# Swapping side chains on a minibinder for lysophospholipase L1

The target is lysophospholipase L1 from Dethiosulfatibacter aminovorans DSM 17477.

Target sequence: MKIVCLGDSLTECVGVDVRNTWPYMMTQNTNYKYDVINKGIRSDTTFGMLGRLHEDVLSENPNCVILCGGLNDCWFDTPANIIVSNIYAIVKRLEFNGIKTIIGIPPMAFDKDRLGDEFPYKPLGGWEKLDNLVSLYRETLIAICEEYEFSYFDMQEIFNNHSGNLEDLIGEDMIHPNEEGNRCLSEIVYEELMKIYKYNKKRAF

Starting binder sequence: MTDEERFRLRFARRDFFQAMDALERLREEFGGEGSEFYERYRDSHKPLMERYLELLKDSPFYEAAKRRYDRIFN

Here is the predicted structure of the unmutated complex.
Amino acid sequence: MKIVCLGDSLTECVGVDVRNTWPYMMTQNTNYKYDVINKGIRSDTTFGMLGRLHEDVLSENPNCVILCGGLNDCWFDTPANIIVSNIYAIVKRLEFNGIKTIIGIPPMAFDKDRLGDEFPYKPLGGWEKLDNLVSLYRETLIAICEEYEFSYFDMQEIFNNHSGNLEDLIGEDMIHPNEEGNRCLSEIVYEELMKIYKYNKKRAF
Amino acid sequence: MTDEERFRLRFARRDFFQAMDALERLREEFGGEGSEFYERYRDSHKPLMERYLELLKDSPFYEAAKRRYDRIFN
């Protein structure tokens, strides 16, 4: 089974060694032979993901795509409905090609208090608007996944349910998951993949 | 032009042309007569694309951007 992970820095897994990325860790499960290809690109937006869908995803002819994006769109003050429509368009293009999708709902990754006053970058719409936009985007995307019955996992929920506090899962940059955060994600994403494998096996009959 | 303004312009340019590529591909794949999905996607993006055109109007990229816009939205 071939899996492509399409996304941004949360998928590229900025800040950890390649062997500690959640896409790599999924390849280490011995129960099923997965070929997992990481197509995460730091700073990428959903327009970027949609634009490279042919070259980076369709060309690989995968069975499933794990799609996680929209945080950088929010940083650049893109309206939540536009971001969700881009995610939906990616899903429609994948469905048109017979490819299953699992959507990763990104976490509340940008917290001004956690980042501190010396953080050198400013969101284009300001910090208050960014926080509200990420929250609105997450809520809207979850609602769309529920309405259309898209398979999804919520990265923020996964982190909140882990036995450690959130800071045990986030790296020194206070944004990107560390090794433990990546391991936590890899376990849940693997479980979602197993649901799709069982579903595909039933359809073959 | 400040560094922040220069960055905003580079982002608007990149985002606009990536959006045009996406719209053209979606039209090719889903834009047949009566396609509700493509029409809704296109119409929802029009205001943002107009905002980007305004940001680009004094740049060397405007004429190319306007031609792409007109091809999709005219």

All structures and binding outcomes here are computed predictions, not measurements.

1. How does the starting binder respond to Q18E and A19V? Result: the variant ranks far lower and is dropped. On the binder's first helix, Gln18 and Ala19 both lie against target Phe47. Val19 keeps that contact, but Glu18 only grazes the ring. A charge beside this hydrophobic side chain may be unwelcome, or valine may suit the helix poorly.

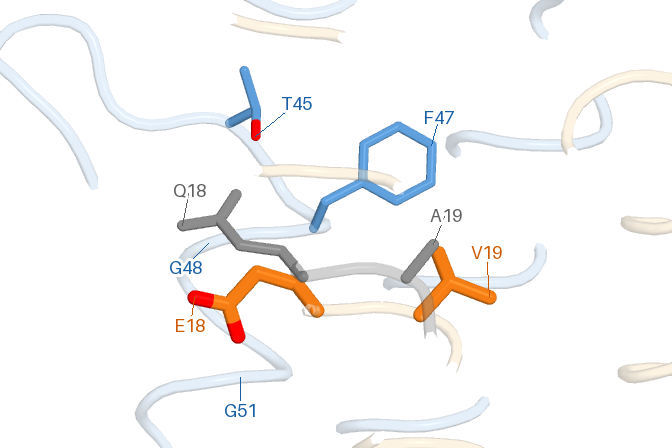
Q18E and A19V near target Phe47 and Gly51, with old side chains gray, new ones orange and target residues blue. Each close-up shows one of several predicted models, with close polar atoms joined by dashes; the text follows the consensus of the predictions, so the two can differ.

2. What happens with D15K, Y41W, R51L and Y52K? Result: the set is predicted to be very harmful. In the parent sequence, Asp15 touches target Phe47, while Tyr41 on the second helix hydrogen-bonds to target Asn86. Binder Arg51 and Tyr52 hardly reach the target. The variant cannot be placed reliably, so charge reversal at 15 and extra bulk at 41 are only suspects.

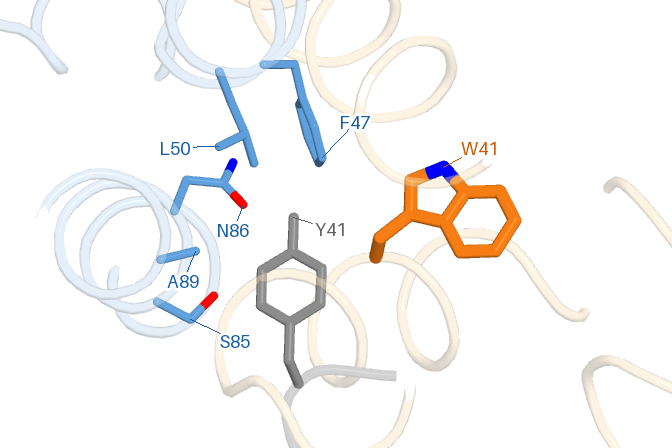
Y41W overlaid on the parent's pose, near target Ser85, Asn86 and Ala89.

3. Can two first-helix alanines grow, through A19I and A22Q? Result: this variant ranks far lower. Binder Ala19 rests on target Phe47 and Ala22 on target Leu50, and no dependable complex emerges after the swaps. Alanine lets a helix approach closely, so crowding at 22 or an awkward branched shape at 19 is plausible.

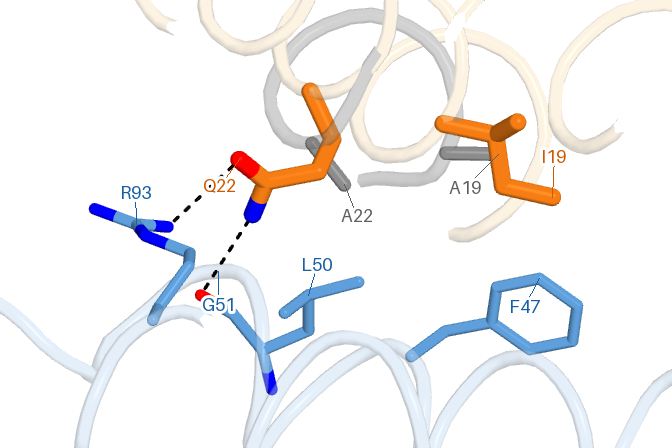
A19I and A22Q beside target Phe47, Leu50 and Gly51.

4. What do F11L, A19I and Y41L do together? Result: the design falls far down the ranking. Binder Phe11 had met target Phe76, Ala19 target Phe47, and Tyr41 target Ser85, Asn86 and Ala89. The new arrangement is uncertain, but all three replacements are hydrophobic, which suggests that oiliness alone is not enough.

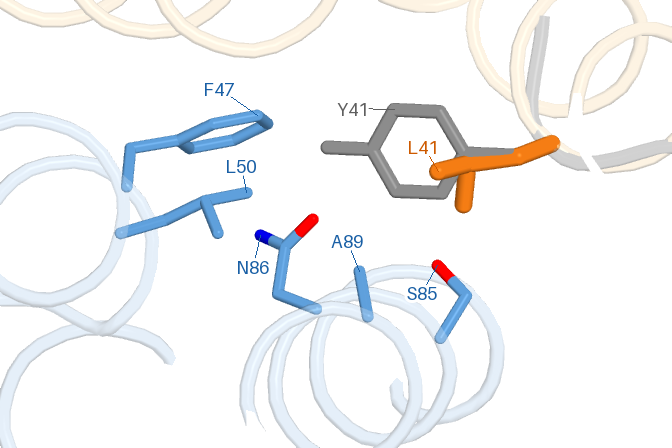
Y41L superimposed on the parent's pose, by target Leu50, Asn86 and Ala89.

5. How do F7A, F30Y and S44A fare? Result: they are predicted to be strongly harmful. Binder Phe7 had leaned on target Phe76, and Phe30 on target Lys92, Arg93 and Phe96, while binder Ser44 was peripheral. Removing one ring or adding a hydroxyl to the other could disturb packing, though there is no trustworthy pose to check.

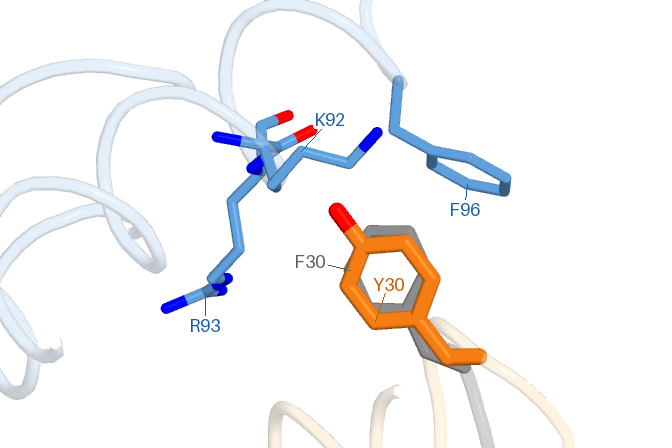
F30Y laid over the parent's pose, with target Lys92, Arg93 and Phe96.

6. What about F11Y, L26W and F37I? Result: the variant ranks far below the parent sequence. Binder Phe11 had touched target Phe76, Leu26 target Ala89 and Arg93, and Phe37 target Tyr88, Ala89 and Lys92. Its placement is now unresolved. Tryptophan may be too large at 26, and isoleucine may cover the target helix less well than a ring.

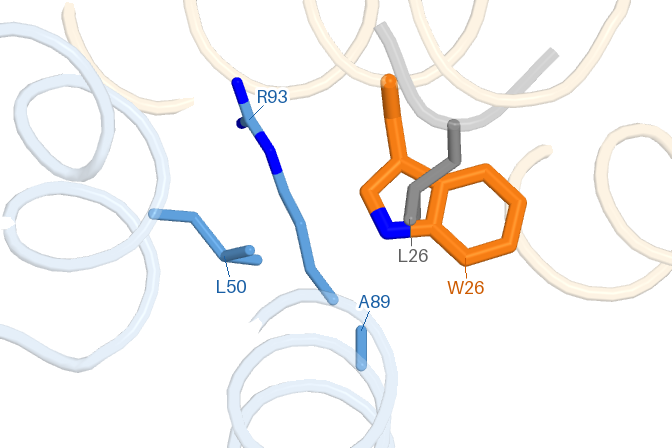
L26W near target Leu50, Ala89 and Arg93.

7. Where do R14S, D15A, E29N and F37M leave the design? Result: it ranks much lower. The binder docks differently, with its Ser14 and Ala15 on target Phe47 and its Met37 displaced to target Glu118 and Pro120. The salt bridge from binder Glu29 to target Arg93 is gone. Some of the replaced side chains probably help set the original orientation.

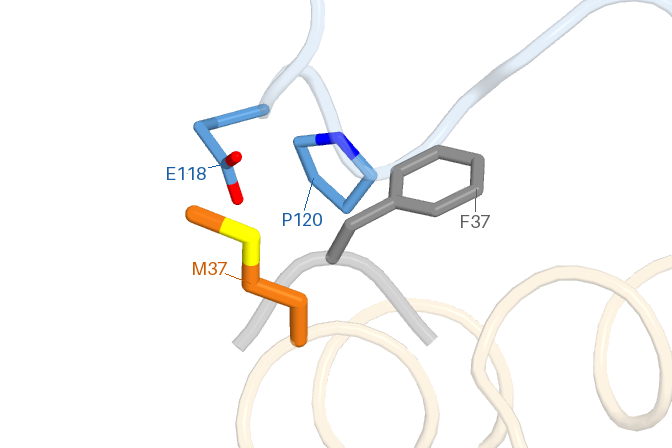
F37M near target Glu118 and Pro120, with the parent overlaid on the variant's pose.

8. What follows from R14L, F30Q and Y41L? Result: the trio is predicted to do considerable harm, and the starting binder remains the parent sequence. Binder Arg14 only brushed the target, whereas Phe30 and Tyr41 lay along the target helix carrying Ala89 and Arg93. Losing those rings may be costly, although the new contacts cannot be read with confidence.

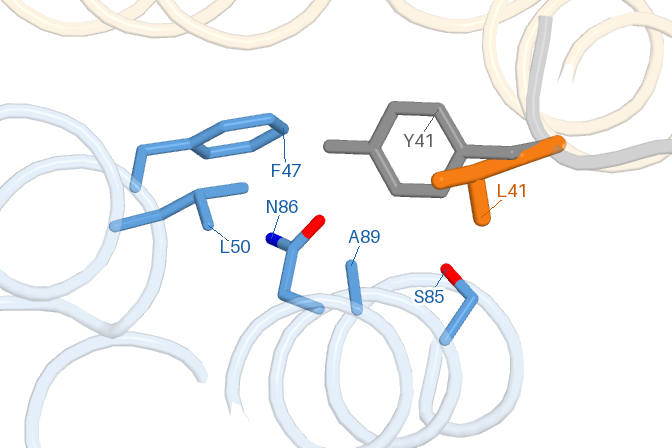
Y41L set onto the parent's pose, beside target Ser85, Asn86 and Ala89.

9. What is the effect of R8Y and A19F? Result: the variant ranks higher and becomes the parent sequence. Binder Tyr8 keeps arginine's contact with target Leu124 and also reaches target Phe76. Binder Phe19 meets target Phe47 as alanine did, and binder Asp15 gains a hydrogen bond to target Thr45. Ring-against-ring packing may help at either site, and position 19 evidently has room for more than alanine.

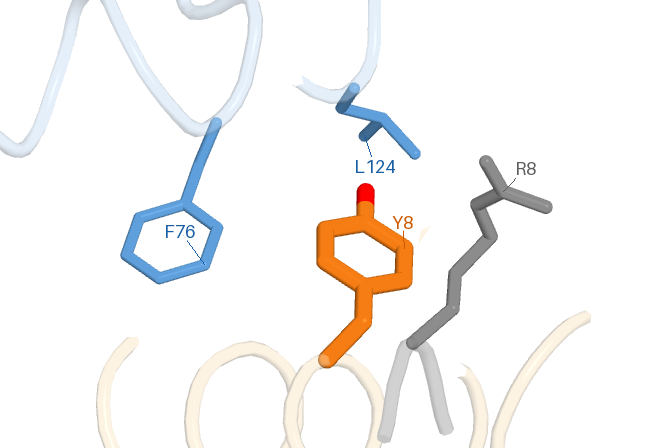
R8Y with target Phe76 and Leu124.

10. How does this parent take D15K and H45Y? Result: the pair is predicted to be very harmful. Binder Asp15 had hydrogen-bonded to target Thr45, and binder His45 to target Asn86 while touching target Phe47 and Ile82. No reliable pose remains. Larger side chains may be unable to reproduce these close polar contacts.

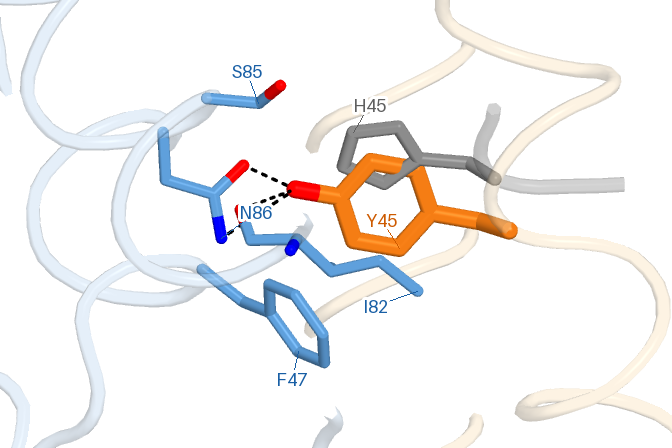
H45Y among target Phe47, Ile82 and Asn86.

11. Do E4K, Q18D and S44Q change the ranking? Result: it stays about level, and the swaps are not kept. Binder residue 4 trades target Tyr121 and a hydrogen bond to the target Lys122 backbone for contact with target Leu124. Binder Asp18 still touches target Phe47 but lacks glutamine's bond to target Gly48, and binder position 44 stays marginal. These positions appear fairly tolerant.

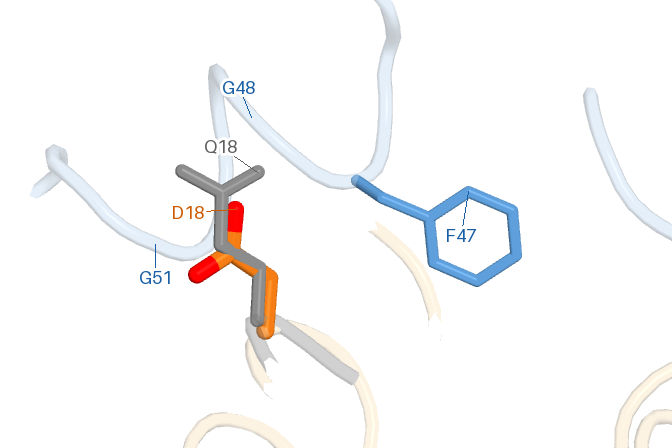
Q18D near target Phe47, Gly48 and Gly51.

12. What comes of E4Q, R25E and Y41F? Result: the set is predicted to be helpful and is carried forward. Binder Arg25 had put a positive charge beside target Arg93, and Glu25 forms a salt bridge there instead, a likely contributor although no variant isolates it. Binder Gln4 retains the bond to target Lys122. Binder Phe41 stays on target Leu50, Ser85 and Ala89 without bonding to Asn86, so the hydroxyl seems dispensable.

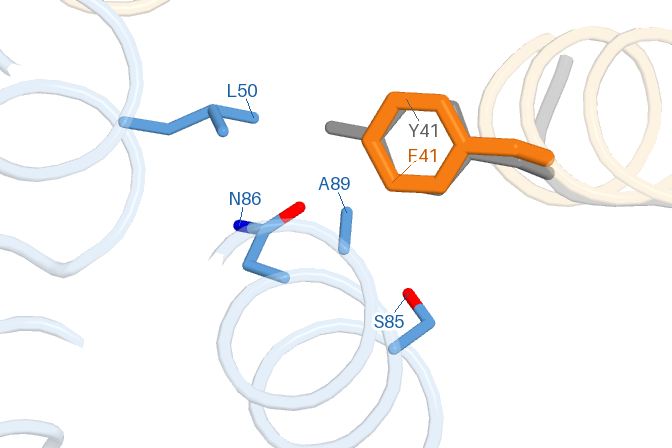
Y41F with target Leu50, Ser85, Asn86 and Ala89.

13. Do A64E and N74G matter? Result: they are predicted to be harmless, ranking about the same, and are left behind. Binder position 64 is on the third helix and 74 ends the chain. Neither holds a lasting target contact before or after, which probably explains the indifference.

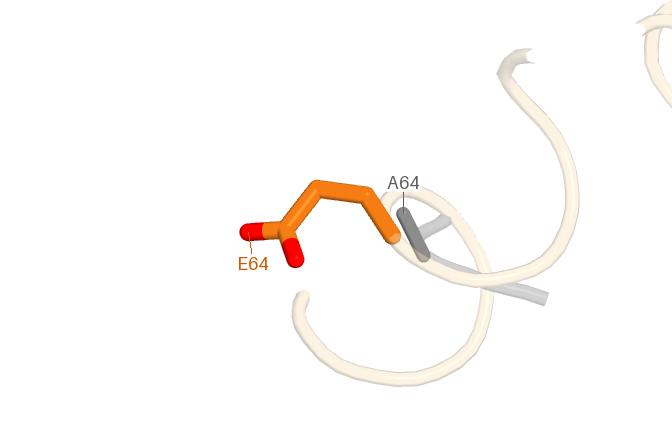
A64E on the binder, with no target residue near enough to draw.

14. How do D15I, A22L, E25W and M49E perform? Result: the variant ranks far lower. The swaps remove the binder groups that bonded to target Thr45 and Arg93, add bulk against target Leu50, and put a charge where binder Met49 touched target Phe47. Any of these could hurt, and the complex is too uncertain to say which.

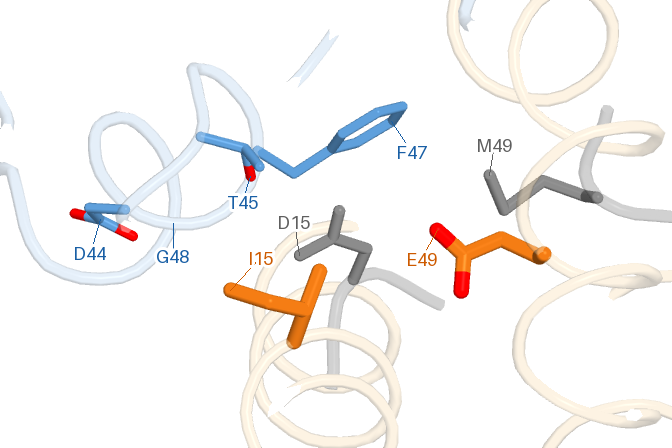
D15I and M49E near target Thr45 and Phe47.

15. What if the swaps are F7Y, D15L, A22Q and E29D? Result: a large drop in rank follows. Binder Tyr7 stays on target Phe76, but binder Leu15 cannot hydrogen-bond to target Thr45. Binder Gln22 presses on target Leu50 and Gly51, and the shorter binder Asp29 keeps its bridge to target Arg93 while losing Phe96. The missing bond and the bulk at 22 are plausible causes.

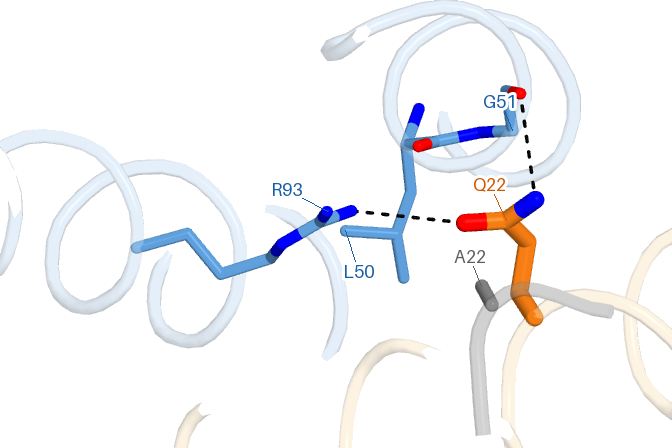
A22Q beside target Leu50, Gly51 and Arg93.

16. How do F11M and R13E compare with the parent sequence? Result: they rank about equally and are not adopted. Binder Met11 lets go of target Ser43 but still covers target Phe76, while binder position 13 has no consistent partner either way. A ring appears unnecessary at 11.

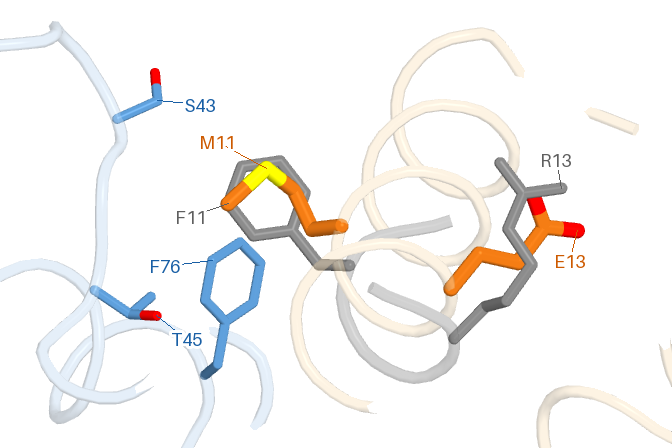
F11M and R13E with target Ser43, Thr45 and Phe76.

17. What do F11Q, D21K, L26I and L55V bring? Result: this variant ranks higher and takes over as the parent sequence. Where binder Asp21 had no stable contact, Lys21 forms a salt bridge with target Glu55 and a hydrogen bond to the target Gly51 backbone. Binder Gln11 and Ile26 preserve contacts with target Phe76 and Arg93 respectively, and binder Val55 stays off the interface. Lysine's reach and charge offer the likeliest explanation, though it is not tested alone.

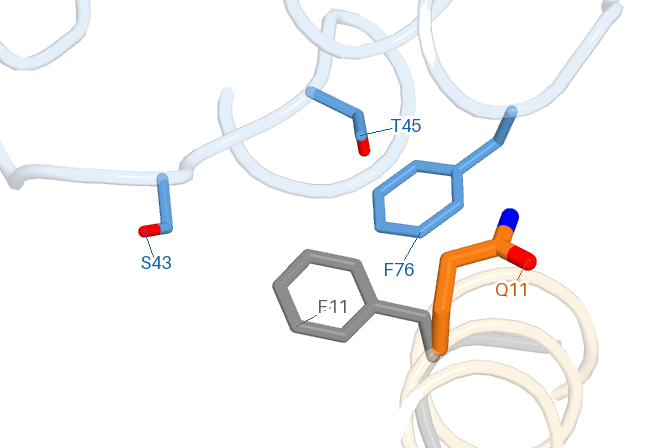
F11Q near target Ser43, Thr45 and Phe76.

18. What happens when F7Y and A22S each add a hydroxyl? Result: the pair is predicted to be harmless but no real gain, so the parent sequence stands. Binder Tyr7 lies on target Phe76 and Tyr121 as phenylalanine did. Binder Ser22 keeps target Leu50 and adds a hydrogen bond to the target Gly51 backbone. Serine is presumably small enough to fit.

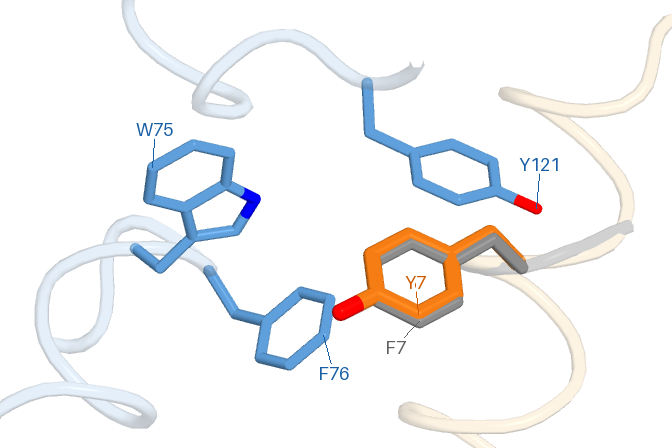
F7Y with target Trp75, Phe76 and Tyr121.

The best design is variant 17, which ranks far higher than the start and carries E4Q, R8Y, F11Q, A19F, D21K, R25E, L26I, Y41F and L55V.

Final binder sequence: MTDQERFYLRQARRDFFQFMKALEEIREEFGGEGSEFYERFRDSHKPLMERYLEVLKDSPFYEAAKRRYDRIFN

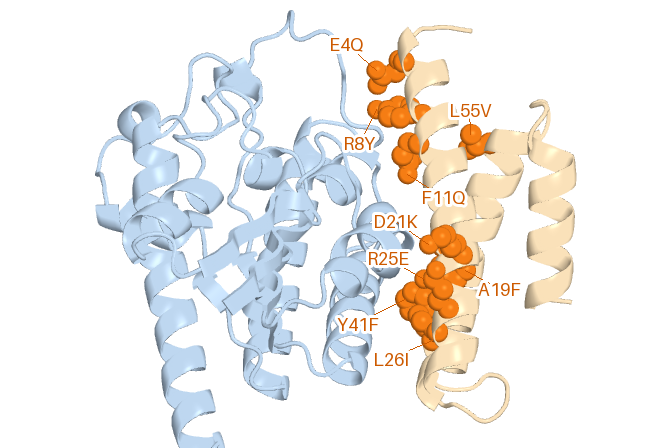
The final complex, with the target pale blue, the binder pale orange and side chains that differ from the start as orange spheres.

Against this target, the predictions favor two helices that cover exposed hydrophobic side chains with rings. Binder positions 7 and 8 suit aromatics against target Phe76, and 19 suits phenylalanine against target Phe47, which binder His45, Leu48 and Met49 also surround. Binder Phe30, Phe37 and Phe41 line the target helix from Tyr88 to Phe96.

They also favor matched polar partners: binder Glu25 and Glu29 for target Arg93, binder Lys21 for target Glu55, binder Asp15 for target Thr45, and binder His45 for target Asn86. Binder positions 4 and 11 allow more variety, while 22 appears to need a small residue such as alanine or serine.

In the binder, the predictions argue against replacing Asp15 or His45, putting valine or isoleucine at 19, placing a long side chain at 22, or removing the rings at 7, 30, 37 and 41. Each of these cautions is an inference from swaps made in combination.